Nanobody mutations at a helical site on a Pseudomonadota stress protein

A glutamine lies at the heart of the site examined here, on a largely helical face of a stress protein from Pseudomonadota. The binder is a 112-residue nanobody, numbered sequentially rather than by an antibody scheme. All structures and binding effects described are predicted by computation, not measured.

Target sequence: MLQHYVFIKYQDHTPADHIDTFIEKMQALKDRIEEIKTLHIGRDELKEARSWDLILDMQFASIEDLRRYQVHPEHQAIMAFNDPHVADVGAIDFGQ

Starting nanobody: EVQLVESGGGLVQAGGSLRLSCVASGIGAGLFYPAWYRQPPGNERDWVATILGGYTSYADSVKGRFTVSRDNAKNTLYLQMNSLEPEDTATYYCWDRDRRIWGQGTLVTVSS

Structure prediction before any mutation:
Amino acid sequence: MLQHYVFIKYQDHTPADHIDTFIEKMQALKDRIEEIKTLHIGRDELKEARSWDLILDMQFASIEDLRRYQVHPEHQAIMAFNDPHVADVGAIDFGQ
Amino acid sequence: EVQLVESGGGLVQAGGSLRLSCVASGIGAGLFYPAWYRQPPGNERDWVATILGGYTSYADSVKGRFTVSRDNAKNTLYLQMNSLEPEDTATYYCWDRDRRIWGQGTLVTVSS
Repeated sequence: MLQHYVFIKYQDHTPADHIDTFIEKMQALKDRIEEIKTLHIGRDELKEARSWDLILDMQFASIEDLRRYQVHPEHQAIMAFNDPHVADVGAIDFGQ
Repeated sequence: EVQLVESGGGLVQAGGSLRLSCVASGIGAGLFYPAWYRQPPGNERDWVATILGGYTSYADSVKGRFTVSRDNAKNTLYLQMNSLEPEDTATYYCWDRDRRIWGQGTLVTVSS
């Protein structure tokens, strides 16, 4: 199993309903992309200077399956929707 | 710093072909999560094609006509555009999502 974590920081003045819509789109995507084995989305509650805004916690069977997910047209559409509001992204990928 | 530079745009008649290139240059140059986008006149940038780890995907409007490829030794992303239509007229941009950088764009004009 491959563990895929993505941390997202949004630009100042990003509408709250944008983030809600992004979460909704990602939740729906799990049902359409079989490579996604698990998906859990967390919103930060502490809002400190070092805090991110959102975490995507995902599992894939392999790096190959992660790549298939990454290029998937429905994932690309969600990224095009989200990217204009993103200030920063972090990611870590590891086996187990 | 890394720069993305597109080339290969120009004026072409409908039914024609063009090959676009995007070269990543600079210290630490590479293409990590590259894609082609296009911006038709007066419109927003639209996703066209992505290649990652040997996998490719395309917007429905270009499937079967456009082919994305890359040469990792040259840090170059390609877009082969065949059977061009006037609707393909746009400025074409190279995007690396991991680096979050755009190229300056190359203009493609398709005349009828």

That glutamine, target Q76, initially meets binder Y33, W47 and T50. To one side, CDR2 covers target E64, R67, R68, Q70, V71 and P73. To the other, CDR3 reaches target M79, D83 and V86. Each step mutates the current lead, the best nanobody so far, and is compared with it.

Step 1. Y33T+Y55R decreases predicted affinity sharply. In the current lead, Y33 of CDR1 hydrogen-bonds to target Q76 and the Q70 backbone, while Y55 of CDR2 lies against target E64, R67, R68 and V71, hydrogen-bonding to R68. The variant cannot be placed reliably. Threonine may be too short, and the new arginine may repel the target's arginines.

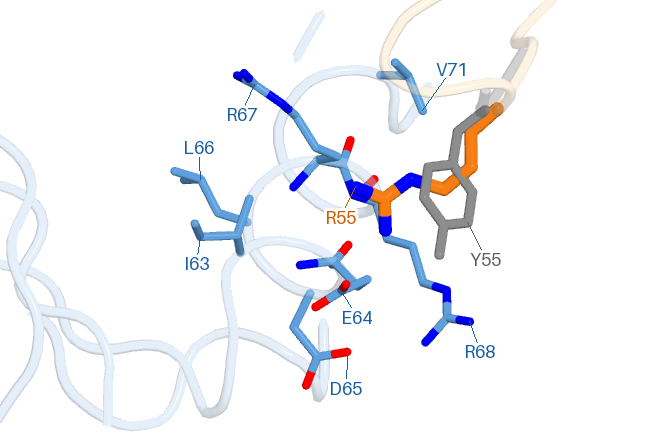
Y55R overlaid on the earlier pose near target E64, R67, R68 and V71, with the old side chain gray, the new one orange and target residues blue. Only one of the repeated predictions is pictured each time, with dashes for its possible hydrogen bonds; the text goes by what most predictions agree on, which may be fewer bonds.

Step 2. T50A+R100F leaves predicted affinity essentially unchanged and is not kept. In CDR2, A50 still touches target Q76 but loses threonine's hydrogen bond to it and the contact with V71. In CDR3, F100 trades arginine's hydrogen bond to the target V86 backbone for contact with D83, V86 and V89. Framework Y37 also reaches target A80, so added packing may offset the lost bonds.

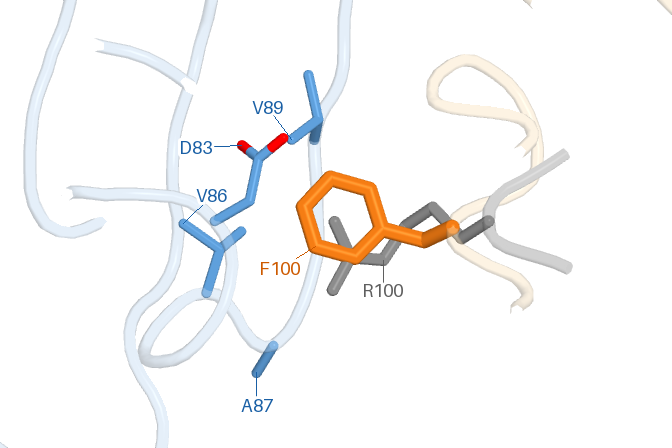
R100F beside target D83, V86, A87 and V89.

Step 3. With Y33K+Y55W, predicted affinity falls steeply. Both tyrosines again give up their side chains, and no dependable pose shows what replaces their bonds to target Q70, Q76 and R68. Tryptophan stays aromatic but is bulkier; its own effect cannot be separated from the lysine's.

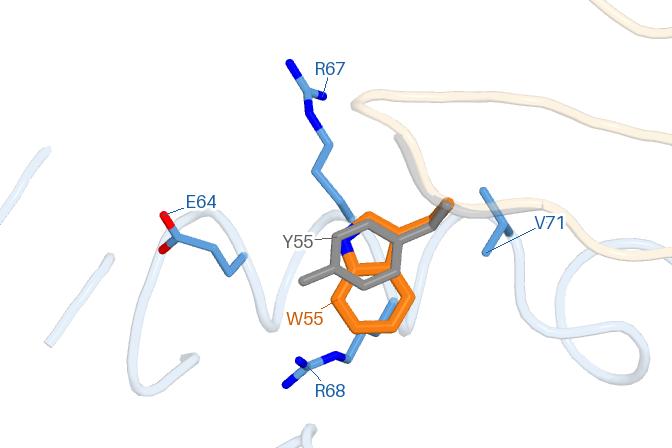
Y55W overlaid on the earlier pose near target E64, R67, R68 and V71.

Step 4. G28N+G54D+Y55K+S57L produces a large decrease in predicted affinity, and the binding mode becomes uncertain. Neither glycine has a lasting target contact in the current lead. S57 of CDR2, however, hydrogen-bonds to the target V71 backbone and nestles against V71 and P73. Leucine cannot make that bond, and K55 would bring positive charge near target R67 and R68.

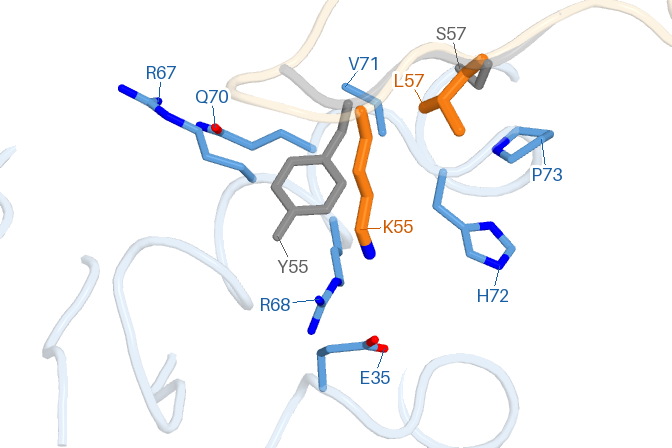
Y55K and S57L overlaid on the earlier pose near target R67, R68, V71 and P73.

Step 5. L52F alone decreases predicted affinity greatly. L52 of CDR2 rests against target R67 and Q70. The variant yields no trustworthy pose, but since both side chains are hydrophobic, the likely problem is shape: a rigid ring may not fit against this helix.

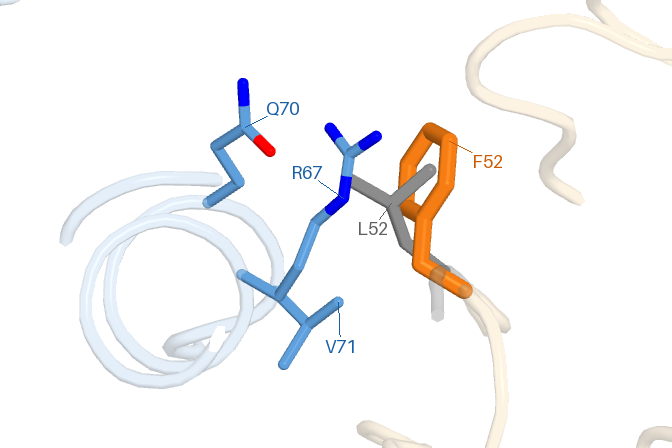
L52F overlaid on the earlier pose near target R67, Q70 and V71.

Step 6. Predicted affinity drops heavily with Y33K, and the placement is again unresolved. This mutation could therefore account for step 3 by itself. A flexible, charged lysine probably cannot reproduce the way tyrosine lays its ring against target Q70 while hydrogen-bonding to Q76.

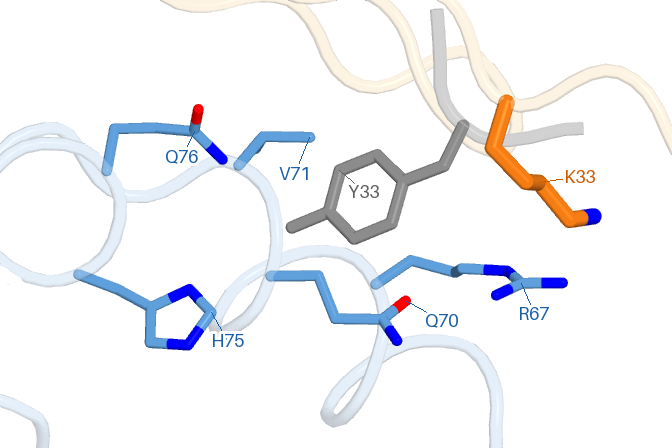
Y33K overlaid on the earlier pose near target Q70, V71 and Q76.

Step 7. S57V+R97Q decreases predicted affinity. Valine lacks the hydroxyl that bonds to the target V71 backbone. Glutamine lacks the charge with which R97 of CDR3, lying along target M79, forms a salt bridge to D83. The pose is uncertain, and either loss could be responsible.

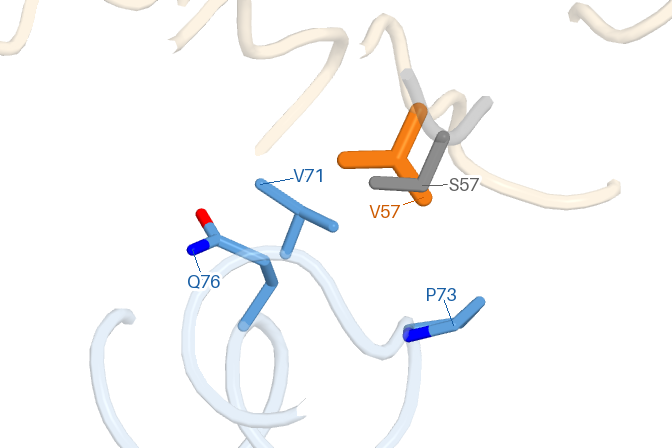
S57V beside target V71, P73 and Q76.

Step 8. For G30D+P34A+Y55K+S57L, the decrease in predicted affinity is large. G30 and P34 of CDR1 have no persistent target contact in the current lead, and the variant has no reliable placement. The Y55K+S57L pair shared with step 4 is the natural suspect, though it is never tested alone.

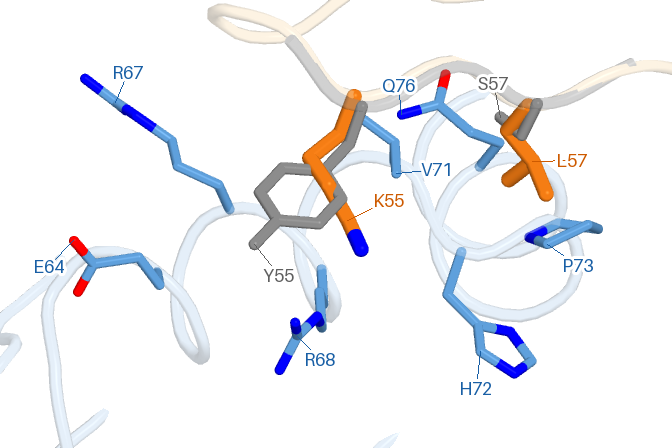
Y55K and S57L overlaid on the earlier pose near target R67, R68, V71 and P73.

Step 9. R97D causes a severe decrease in predicted affinity. No credible pose emerges, but the chemistry suggests why: a short acid replaces the long basic side chain that spans target M79 and pairs with D83, turning attraction into likely repulsion.

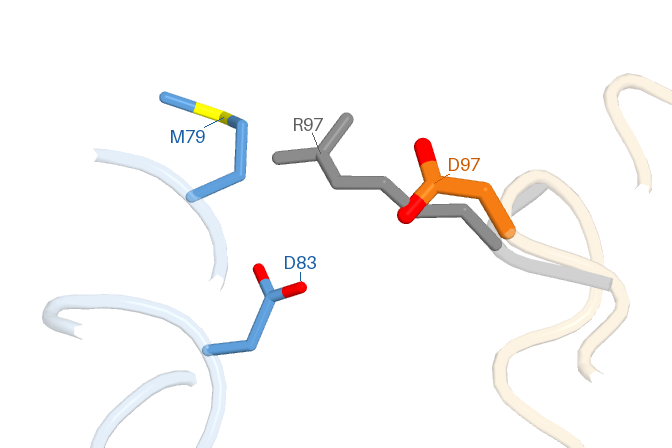
R97D overlaid on the earlier pose near target M79 and D83.

Step 10. G30D+F32Y+Y55L+D98F increases predicted affinity and becomes the current lead. L55 stays against target R67 and R68, giving up tyrosine's hydrogen bond and its contacts with E64 and V71. D30, Y32 and F98 make no sustained target contact, while binder Y37 now meets target A80 and binder W95 meets D83. Tyrosine is evidently dispensable at 55, but no single mutation can be credited with the gain.

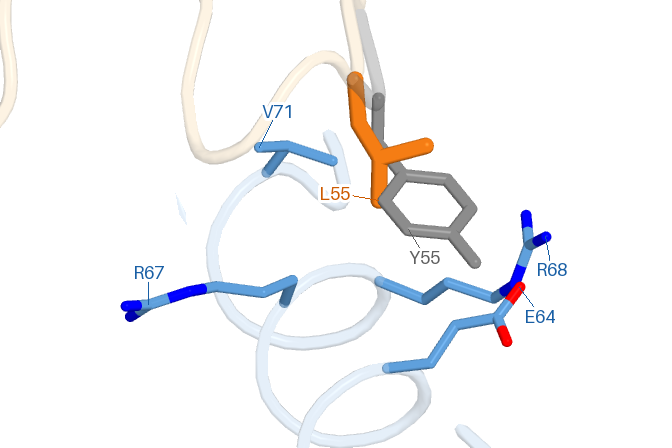
Y55L beside target E64, R67, R68 and V71.

Step 11. Predicted affinity increases with L52I+R100V, and both mutations carry forward. I52 keeps target R67 and Q70 but loses V71, which leucine touches in the preceding design. V100 gives up arginine's salt bridge and backbone hydrogen bond to target D83 and instead lies along V86, A87, D88 and V89. New hydrogen bonds link binder Y37 to target D83 and binder R97 to target Q76. Either mutation could drive the improvement.

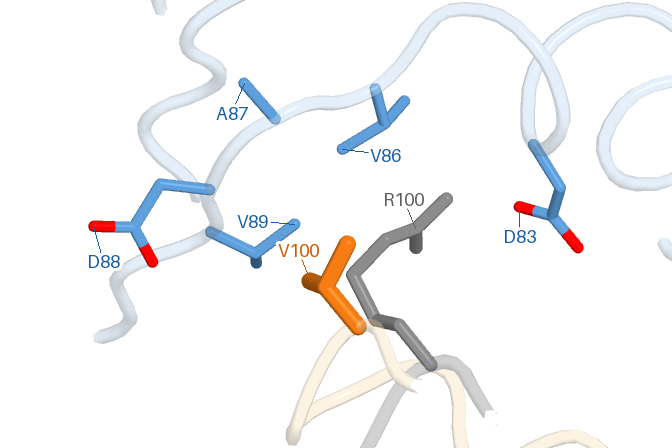
R100V beside target D83, V86, A87, D88 and V89.

Step 12. G28N makes no appreciable difference to predicted affinity and is set aside. Neither glycine nor asparagine engages the target from this CDR1 position. Framework W47 loses its contact with target P73, at no evident cost.

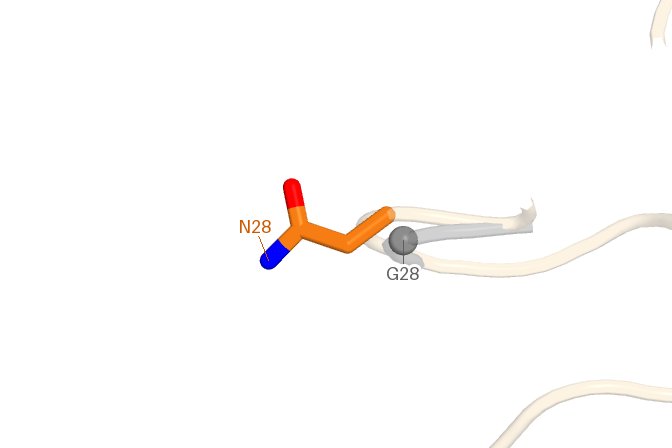
G28N, with no target residue close enough to be drawn.

Step 13. P34V increases predicted affinity, giving a new current lead. Neither residue holds a contact with the target, but binder Y32 now leans against target R67 and hydrogen-bonds to it. Meanwhile, binder I52 leaves R67, Y33 loses its bond to the target Q70 backbone, and R97 loses its bond to Q76. Removing proline's backbone constraint may let CDR1 settle differently.

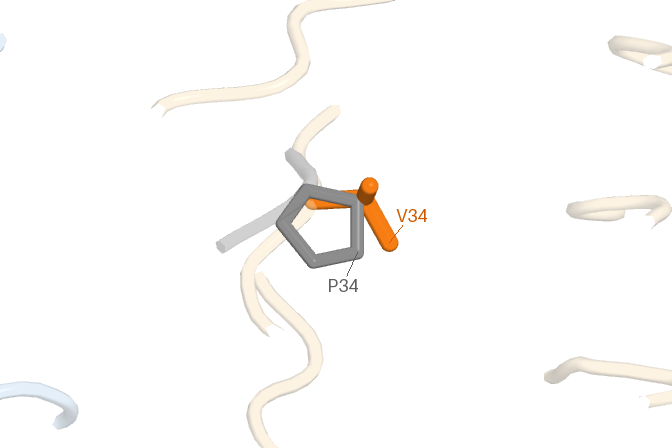
P34V, with no target residue near enough to appear.

Step 14. V100R, restoring the original residue, increases predicted affinity and is retained. Valine by now touches only target D88 and V89. Arginine forms a salt bridge with D83, hydrogen-bonds to the D83 and V86 backbones, and rests against V86, apparently outweighing binder W95's lost contacts with D83. This hints that L52I supplied the gain in step 11, although P34V has since changed the context.

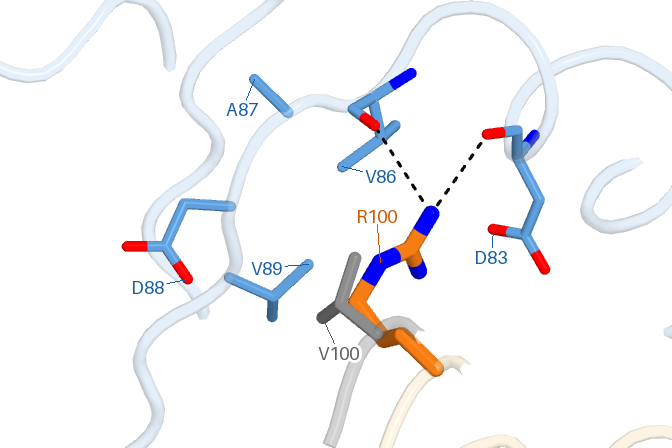
V100R beside target D83, V86, A87, D88 and V89.

Step 15. With R100N, predicted affinity decreases drastically. Asparagine keeps none of arginine's contacts with target D83 and V86, and binder Y32 also loses its hydrogen bond to target R67. Short, neutral and polar, it seems to offer neither arginine's charged reach nor the hydrophobic packing of valine or phenylalanine.

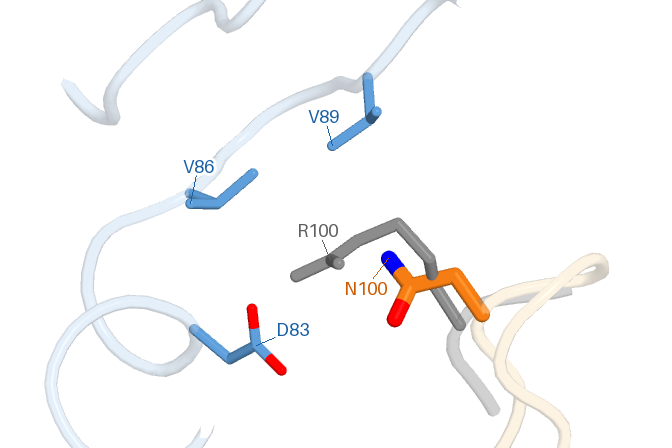
R100N beside target D83, V86 and V89.

Step 16. Y32F+I52L decreases predicted affinity by a wide margin, even though both residues come from the starting design. Phenylalanine lacks the hydroxyl with which Y32 can bond to target R67, and leucine changes the branching where I52 meets target Q70 and V71. With no convincing pose, the two effects remain unseparated.

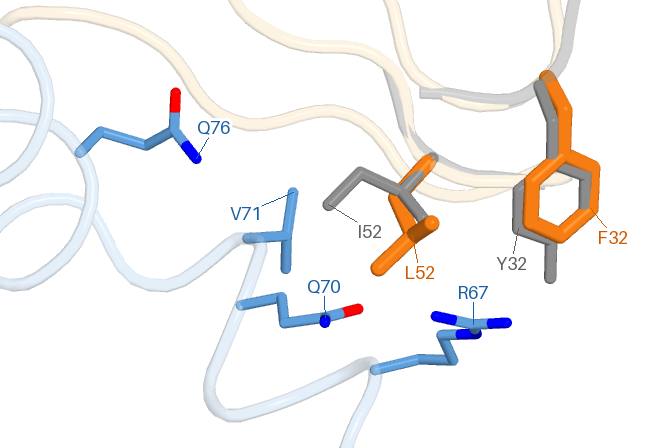
Y32F and I52L overlaid on the earlier pose near target R67, Q70, V71 and Q76.

The best design overall comes from step 14 and carries G30D+F32Y+P34V+L52I+Y55L+D98F. Its predicted affinity is far higher than the starting nanobody's, and its interface is modelled with confidence.

Final nanobody: EVQLVESGGGLVQAGGSLRLSCVASGIGADLYYVAWYRQPPGNERDWVATIIGGLTSYADSVKGRFTVSRDNAKNTLYLQMNSLEPEDTATYYCWDRFRRIWGQGTLVTVSS

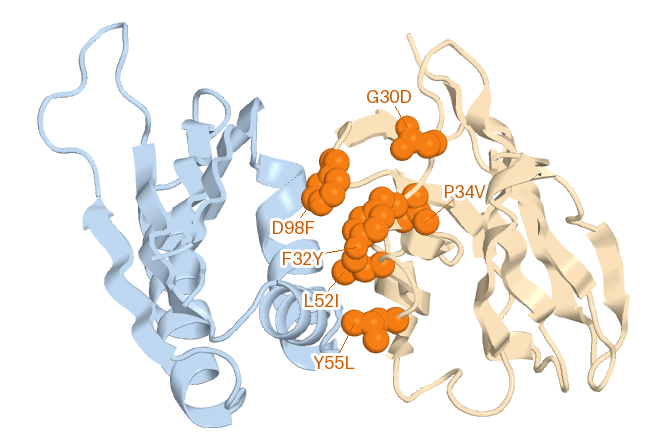
The whole final complex, with the target pale blue, the binder pale orange and side chains that differ from the start as orange spheres.

For this target, the predictions favor hydrogen-bonding side chains around its Q76, supplied by binder Y33, W47 and T50, with binder Y37 against target A80. At target D83 they favor long, positive side chains, namely arginines at binder 97 and 100. Around target R67, R68, Q70 and V71, they favor tyrosine at binder 32 and aliphatic residues at 52 and 55, alongside a small hydrogen-bond donor at 57. Valine is preferred to proline at 34, probably through an indirect effect.

The clearest mutations to avoid are Y33K, L52F, R97D and R100N, each of which sharply decreases predicted affinity alone. Positive charge at binder 55 and larger hydrophobic residues at 57 also look unfavorable, though that evidence comes only from combined mutations.